How does a small helical protein hold on to a surface that is greasy in one place and polar in the next? The target, a flavodoxin-like domain-containing protein from Dethiobacter alkaliphilus, offers a helix rich in phenylalanine and isoleucine, bordered by lysines and by loops with exposed backbone. A binder has to cover the nonpolar side chains without stranding polar groups away from water. All structures and binding effects here are computed, not measured, and may be mistaken.

Target sequence: MKTLIVYGSKHGCTEKCVGILKEKMSGEAVAVNLEKEQSPDLEGFSAVVIGSPVYAGQIKKPVAAFIQSQLDALQQKRVGLFLVGGNLEQMETQMNTAFPESLRKHALATEHFGYAYDFKKLNFFERKIIQVIGKVNNNQENIETGNIEKMADAIR

Starting binder, the first working design: GPTIIEAAYEILKDYLDPDSELFKRLVKKLEKMEEEDLLNKLRKEYNKKGPPFDLVVNLIYEVLKN

The predicted pose of the binder on its target:
């Protein structure tokens, strides 16, 4: 079993979740951040896990483009789907918006991996907003390790 | 430094396609807001029980989407 993990990330939470997923996989796993590099050919992989943080109800553009370009090929693979962050009270709606119905129906698992808030990684404009609302001065992390384990189990 | 309105606009622009219908809709709502009104809504949304705040763009989205 060789697994490709394809994701997008601007902040490190998604990358941390992918690291945990790799630790839970028993076989070879290759992780690709589409913000930094192109995805390899899918031919060498029996499983593909696809994920993204949620930005204003949407997944990252490179991840969406990957899905569109590979949709037919993905139907021939074991597929897992995940999201990070967003509106956790609307998880099902976010999954339905994020991923095409045909892919969601094909997927062996669809999971939310949690979120992290890293105050040190805010850009100038984000810091301005946080400063004026005046409430959060510490990092927060809520990684859903159980959901990551469910993904790893489903993809095996 | 930038106003809260200007900061929100730049954050939306950093995360969303400026040609998308979503971006255009959110910016129109933002343009109709006063600085103090946006600040109060951001504070209120940030303090709600419920989904945790993970990214500032998602907080802005929650304030503007309705």
């Amino acid at each position: 079993m060789k697994t490709l993990i394809v994701y997008g990330s601007k902040h490190g939470c998604t990358e941390k979740c992918v690291g945990i997923l790799k630790e839970k996989m028993s076989g070879e796993a290759v992780a690709v951040n589409l913000e930094k590099e192109q995805s390899p050919d899918l031919e060498g992989f029996s499983a593909v896990v696809i994920g993204s943080p949620v930005y204003a109800g949407q997944i990252k553009k490179p991840v969406a483009a990957f899905i569109q370009s590979q949709l037919d090929a993905l139907q021939q693979k074991r597929v897992g789907l995940f999201l990070v962050g967003g509106n956790l009270e609307q998880m099902e709606t976010q999954m339905n918006t994020a991923f095409p119905e045909s892919l969601r129906k094909h997927a062996l698992a669809t999971e939310h991996f949690g979120y992290a808030y890293d105050f040190k990684k805010l850009n100038f404009f984000e810091r301005k907003i946080i400063q004026v609302i005046g409430k959060v001065n510490n990092n927060q992390e809520n990684i859903e390790t159980g959901n990551i384990e469910k993904m790893a189990d489903a993809i095996r | 430094g930038p106003t809260i309105i200007e900061a929100a606009y730049e954050i939306l622009k950093d995360y969303l396609d400026p040609d998308s219908e979503l971006f255009k809709r959110l910016v129109k709502k933002l343009e109709k807001m006063e600085e103090e009104d946006l600040l109060n809504k951001l504070r209120k949304e940030y303090n709600k029980k419920g989904p945790p705040f993970d990214l500032v763009v998602n907080l802005i989205y929650e304030v503007l989407k309705n």

Problem: What does I11V/N47E/L55S do to the binder's first helix, third helix and the loop that follows it?

Solution: The variant is predicted to bind better and becomes the working design. Binder N47 only grazes target K135, whereas E47 forms a salt bridge with it. Binder V11 keeps isoleucine's contacts with target F125 and E126, and S55 stays against target Y55 while letting go of H11. The new charge pair is a plausible source of the gain, but the swaps are not tested separately.

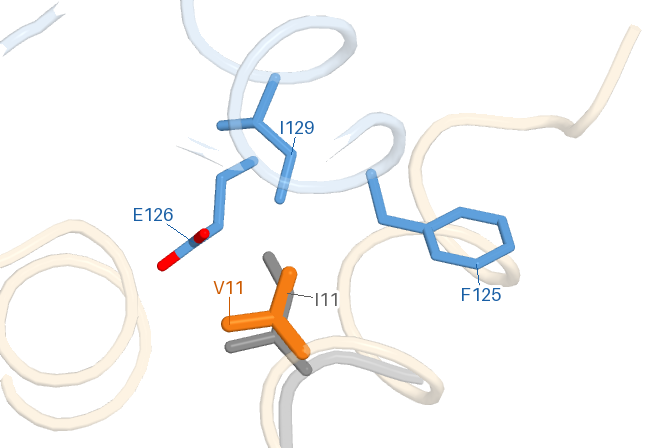
I11V beside target F125, E126 and I129, with the old side chain in gray, the new one in orange and target residues in blue. These views use one predicted model apiece and draw its polar contacts as dashes; the description keeps to bonds found in a majority of the models.

Problem: How does the loop before the fourth helix take P51L/D54G?

Solution: The pair is predicted to be harmless, with no real gain, so the working design stays. Binder D54 lies against target G85, G86 and Y115 and hydrogen-bonds to the G86 backbone; glycine gives up that bond and only skims the surface. Meanwhile, binder L51 reaches target Y117. Either the changes offset each other or neither matters much.

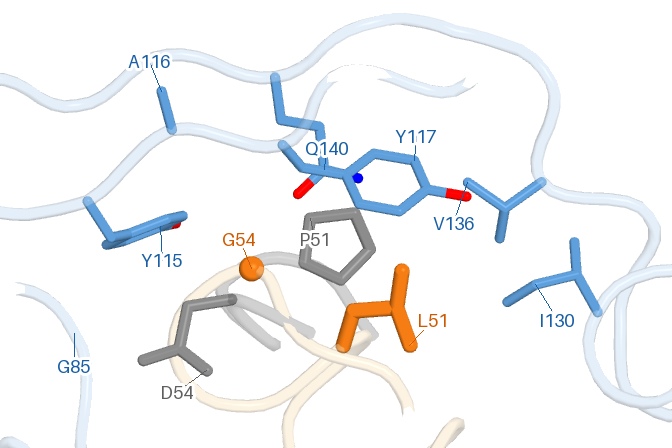
D54G and P51L near target G85, Y115, A116 and Y117.

Problem: What comes of adding positive charge through E10R/V56K?

Solution: The variant is predicted to bind far worse, and no reliable complex emerges. In the working design, binder E10 rests on target F125, and V56 nestles among target L122, E126, I129 and I130. Lysine would bring a charge into that mostly nonpolar patch, a likely cost even with E126 nearby, though the arginine may also contribute.

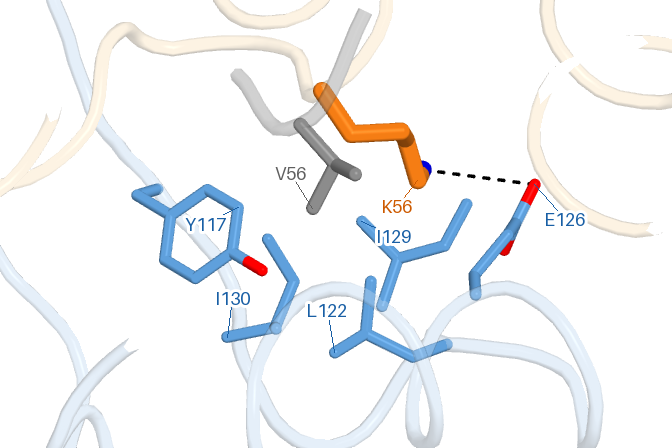
V56K among target L122, E126, I129 and I130.

Problem: How does I4F/Y46E/Y61V, spread over three helices, fare?

Solution: It ranks far worse and is dropped, with no dependable placement on the target. Binder I4 normally touches target V132, and Y61 covers target A56. Binder Y46 lies across target I133 and K135 and hydrogen-bonds to N137. Glutamate might suit the lysine, but it cannot replace a ring over isoleucine, so lost nonpolar cover is one possible cause.

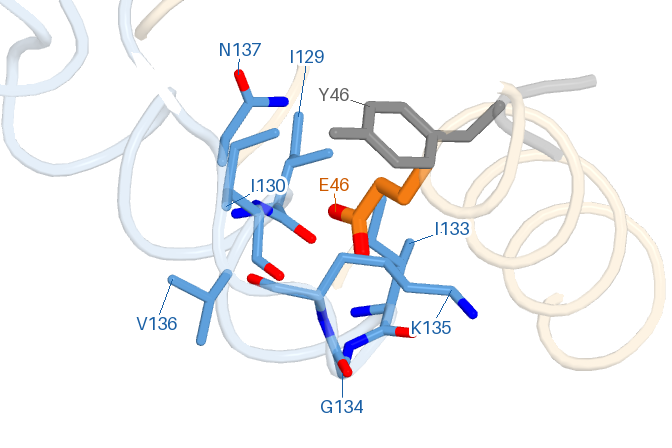
Y46E near target I133, K135 and N137, with the variant laid onto the earlier pose.

Problem: What happens with I4L/A7G/L22F in the first two helices?

Solution: These swaps are predicted to impair binding greatly, leaving the binder's position uncertain. Binder A7 fits against target F125, K128 and I129; glycine removes that methyl group and tends to loosen a helix. The other swaps reshape the binder's contacts at position 4, by target V132, and position 22, by target A56 and Q58. Any could be responsible.

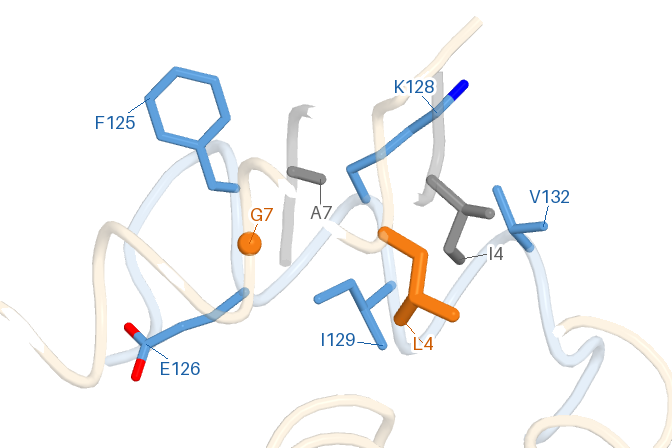
A7G and I4L facing target F125, K128, I129 and V132, with the variant laid onto the earlier pose.

Problem: What is the effect of P2L/L16K/P51D, all in loops?

Solution: The variant is predicted to bind much more weakly. Binder L2 still meets target F124 and F125, and position 51 makes little contact before or after. The clearer change is at binder position 16, where leucine covers target A56 but lysine finds no lasting partner. Binder Y15 also loses target K10, and L22 loses target Q58, suggesting that this edge of the interface loosens.

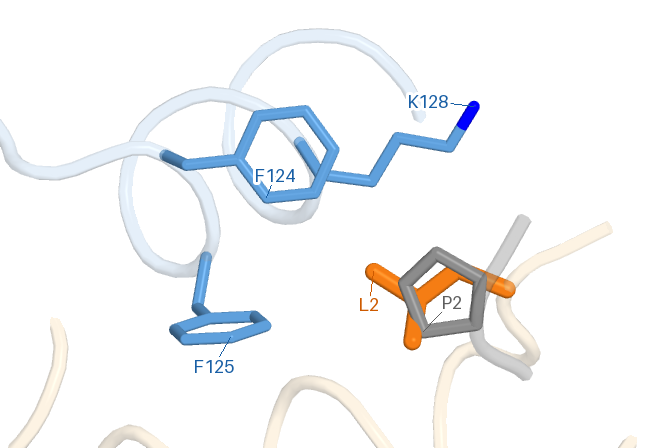
P2L beside target F124, F125 and K128, with the old binder laid onto the new pose.

Problem: How does V11I/Y46F/P52S, which restores the original residue at position 11, compare?

Solution: It ranks far worse and yields no trustworthy complex. Isoleucine already sits against target F125 and E126 in the starting binder, so it seems an unlikely sole cause. Binder F46 lacks the hydroxyl for bonding to target N137, and serine replaces a rigid proline that touches target Y115. Their shares cannot be separated here.

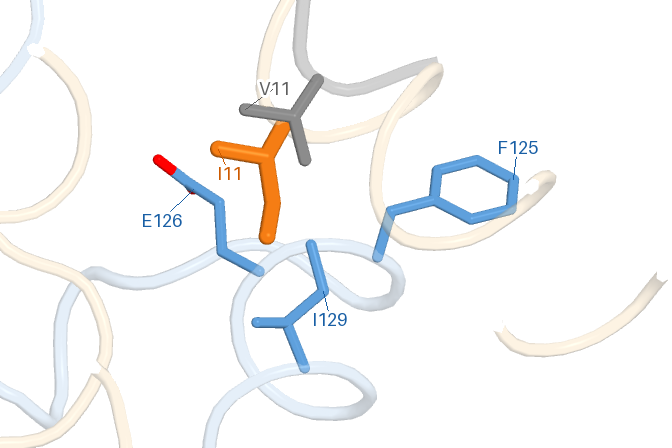
V11I near target F125, E126 and I129, with the variant laid onto the earlier pose.

Problem: What follows from putting glutamine into the first and fourth helices with E10Q/N58Q?

Solution: The pair is predicted to be very harmful. Binder Q10 still touches target F125. Binder N58 hydrogen-bonds to the backbone of target V54 and A56, but the longer glutamine keeps only the A56 bond. Binder D17 also loses its salt bridge to target K61, despite new bonds to target Q58 nearby. Asparagine's reach may suit this backbone better, although the lost charge at position 10 could matter too.

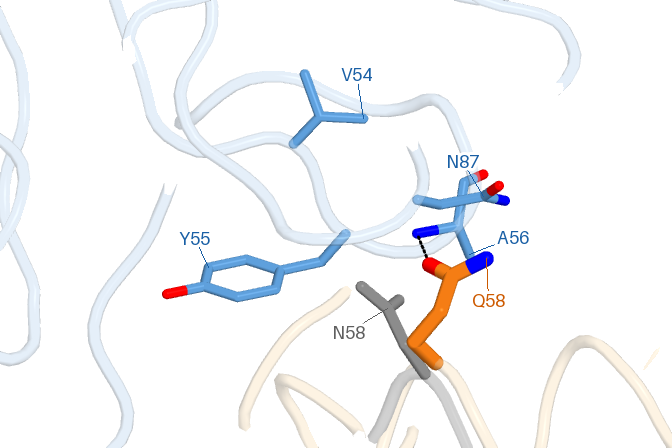
N58Q beside target V54, Y55, A56 and N87.

Problem: And if the combination is E10K/Y46F/P52S?

Solution: This variant is predicted to bind far worse. The binder settles in a different position, and none of the new side chains holds a stable contact, so the old ones with target F125, I133, K135, N137 and Y115 are lost at these positions. Y46F/P52S has now appeared twice with a large loss, but always with another swap.

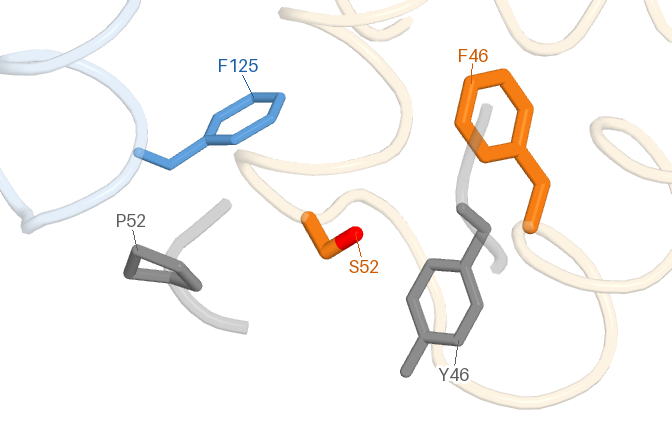
Y46F and P52S shown with target F125, with the old binder laid onto the new pose.

Problem: What does shortening side chains with E10D/F53S do?

Solution: It is predicted to impair binding severely, and the model cannot place the binder with confidence. Aspartate keeps the charge of binder E10 but has less reach toward target F125 and suits helices less well. Binder F53 only brushes target Y115 and Y117, so its contacts explain little. Every replacement of E10 accompanies a large loss, though none is tested alone.

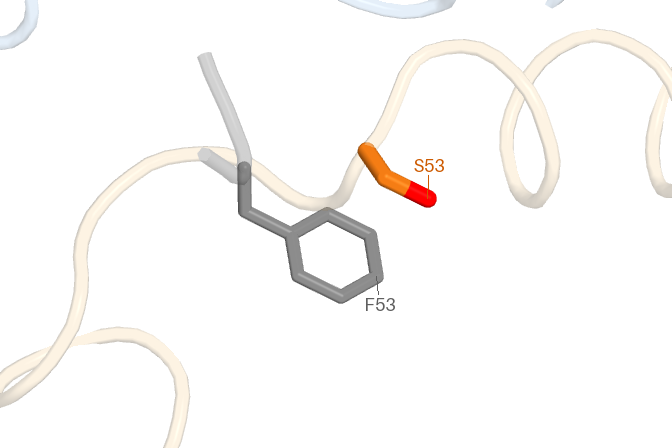
F53S with the variant laid onto the earlier pose, where no target residue is close enough to be drawn.

Problem: Where does A7V/D54Q/Y61V rank?

Solution: It ranks far worse. Binder V7 and V61 keep their predecessors' target partners, while Q54 retains target Y115 but loses the G86 backbone bond. Binder P2, however, comes away from target F124, F125 and K128. The bulkier valine at position 7 may pry up the start of the first helix, which would also fit with the D54 bond being dispensable earlier.

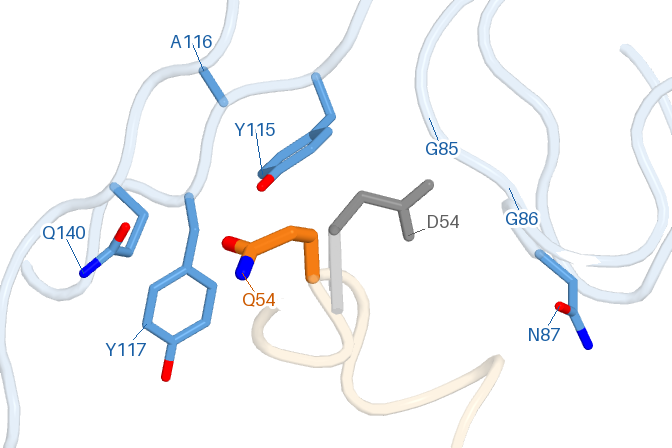
D54Q near target G85, G86, Y115 and Y117.

Problem: How do the third and fourth helices respond to L42V/I60P?

Solution: The variant is predicted to bind far more weakly, with no credible bound arrangement. Binder L42 touches target I133, and I60 touches target I129. Valine shortens the first contact, while proline removes a backbone hydrogen-bond donor within a helix. Damage to the binder's own fold is a reasonable guess.

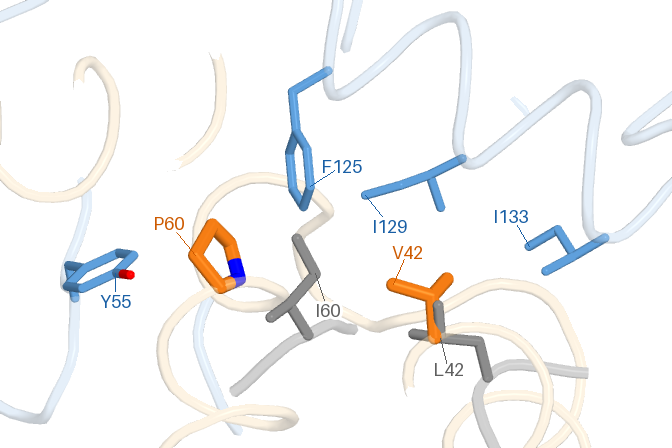
L42V and I60P near target Y55, F125, I129 and I133.

Problem: What is the result of D14Y/L16A/D54L, in the first helix and two loops?

Solution: The swaps are predicted to be harmless overall, and the working design is unchanged. Binder Y14 gives up aspartate's salt bridge to target K10 and hydrogen bond to N123, and binder A16 and L54 make only faint contact. New hydrogen bonds, from binder S20 to target Q58 and from the P52 backbone to target Y117, may compensate. Full leucine contact at position 16 is apparently not essential.

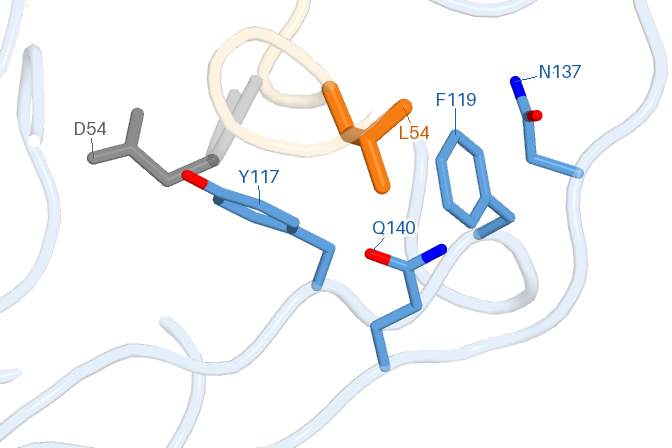
D54L near target Y117, F119 and Q140, with the old binder laid onto the new pose.

Problem: What does P52S/D54M do in the loop before the fourth helix?

Solution: It ranks about the same and is not kept. Binder S52 touches target L88 in place of Y115, and M54 lies against target G85 and Y115 without aspartate's backbone bond. Binder E62 regains a hydrogen bond to target N87. Since P52S is tolerated here, suspicion for the earlier Y46F/P52S losses leans toward Y46F or the accompanying swaps.

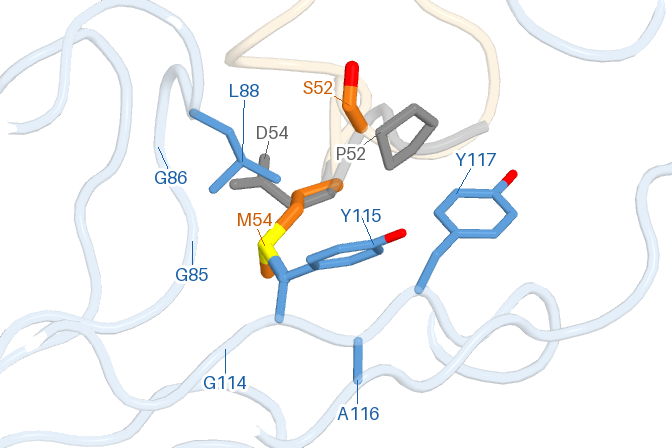
D54M and P52S near target G85, G86, L88 and Y115.

Problem: What about L39R/I60G, in the third and fourth helices?

Solution: The pair is predicted to be very harmful, and no convincing complex forms. Binder L39 covers target V132 and I133, where arginine would put a charge against hydrocarbon. Glycine removes the side chain that binder I60 sets against target I129. Both plausibly weaken the cover over the target's nonpolar helix.

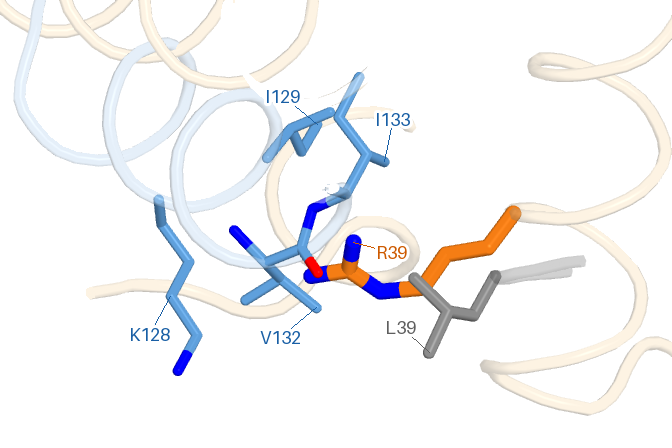
L39R beside target K128, I129, V132 and I133, with the variant laid onto the earlier pose.

Problem: What happens when F53G/D54G strips neighbouring side chains from the loop?

Solution: The variant is predicted to bind better and becomes the working design. Binder F53 had little contact to lose, and G53 now hydrogen-bonds backbone to backbone with target G86, the residue that D54 used to engage. Binder P52 leaves target Y115, but P51 gains target Y117, Y46 gains I130, and E62 bonds to N87. Glycine's flexibility probably lets the loop settle closer. D54G brings no gain alongside P51L, which points to F53G or the glycine pair.

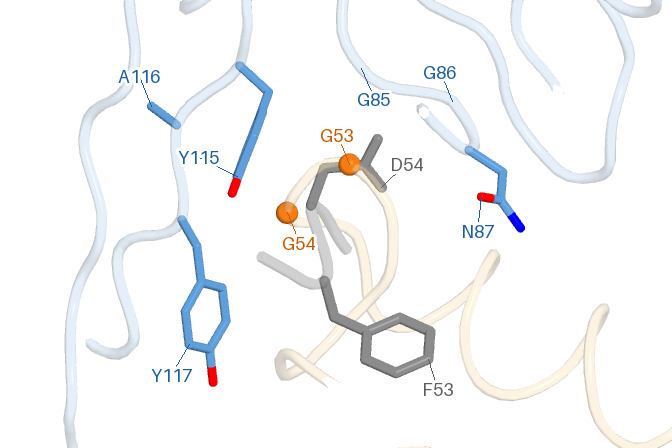
D54G and F53G near target G85, G86, N87 and Y115.

The best design overall carries I11V/N47E/F53G/D54G/L55S and is predicted to bind far better than the start.

Final sequence: GPTIIEAAYEVLKDYLDPDSELFKRLVKKLEKMEEEDLLNKLRKEYEKKGPPGGSVVNLIYEVLKN

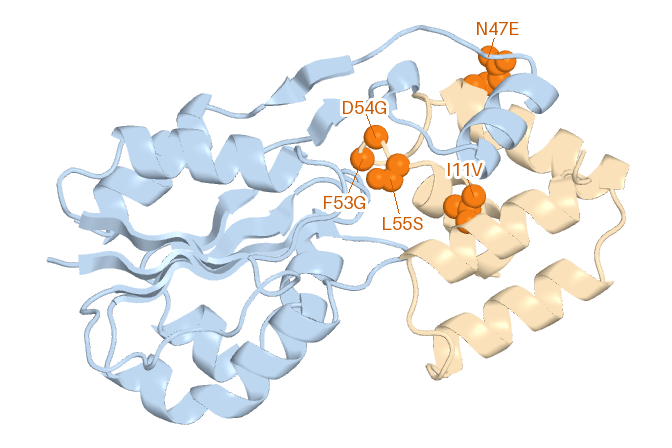
The whole final complex, with the target in pale blue, the binder in pale orange and side chains that differ from the start as orange spheres.

The predictions favor a binder that covers the target's nonpolar helix, from F124 to I133, with closely fitting side chains. That means small A7 and nonpolar P2, I4, V11, L39, L42, V56 and I60, along with tyrosine at 46 and glutamate at 10. Around this core, they favor binder E47 opposite target K135, N58 against the backbone of target V54 and A56, and glycines at 53 and 54 beside target G86. Binder Y15, bonded to target H11 and E126, and D17, paired with target K61, also feature in the modelled interface, though neither is varied. Binder position 54 tolerates several side chains, and the D14 salt bridge appears replaceable.

The predictions disfavor positive charge at binder positions 10, 16, 39 and 56, glycine or proline in the contacting helices, and resizing positions 7 or 58. Because every variant combines swaps, these preferences remain inferences about individual residues.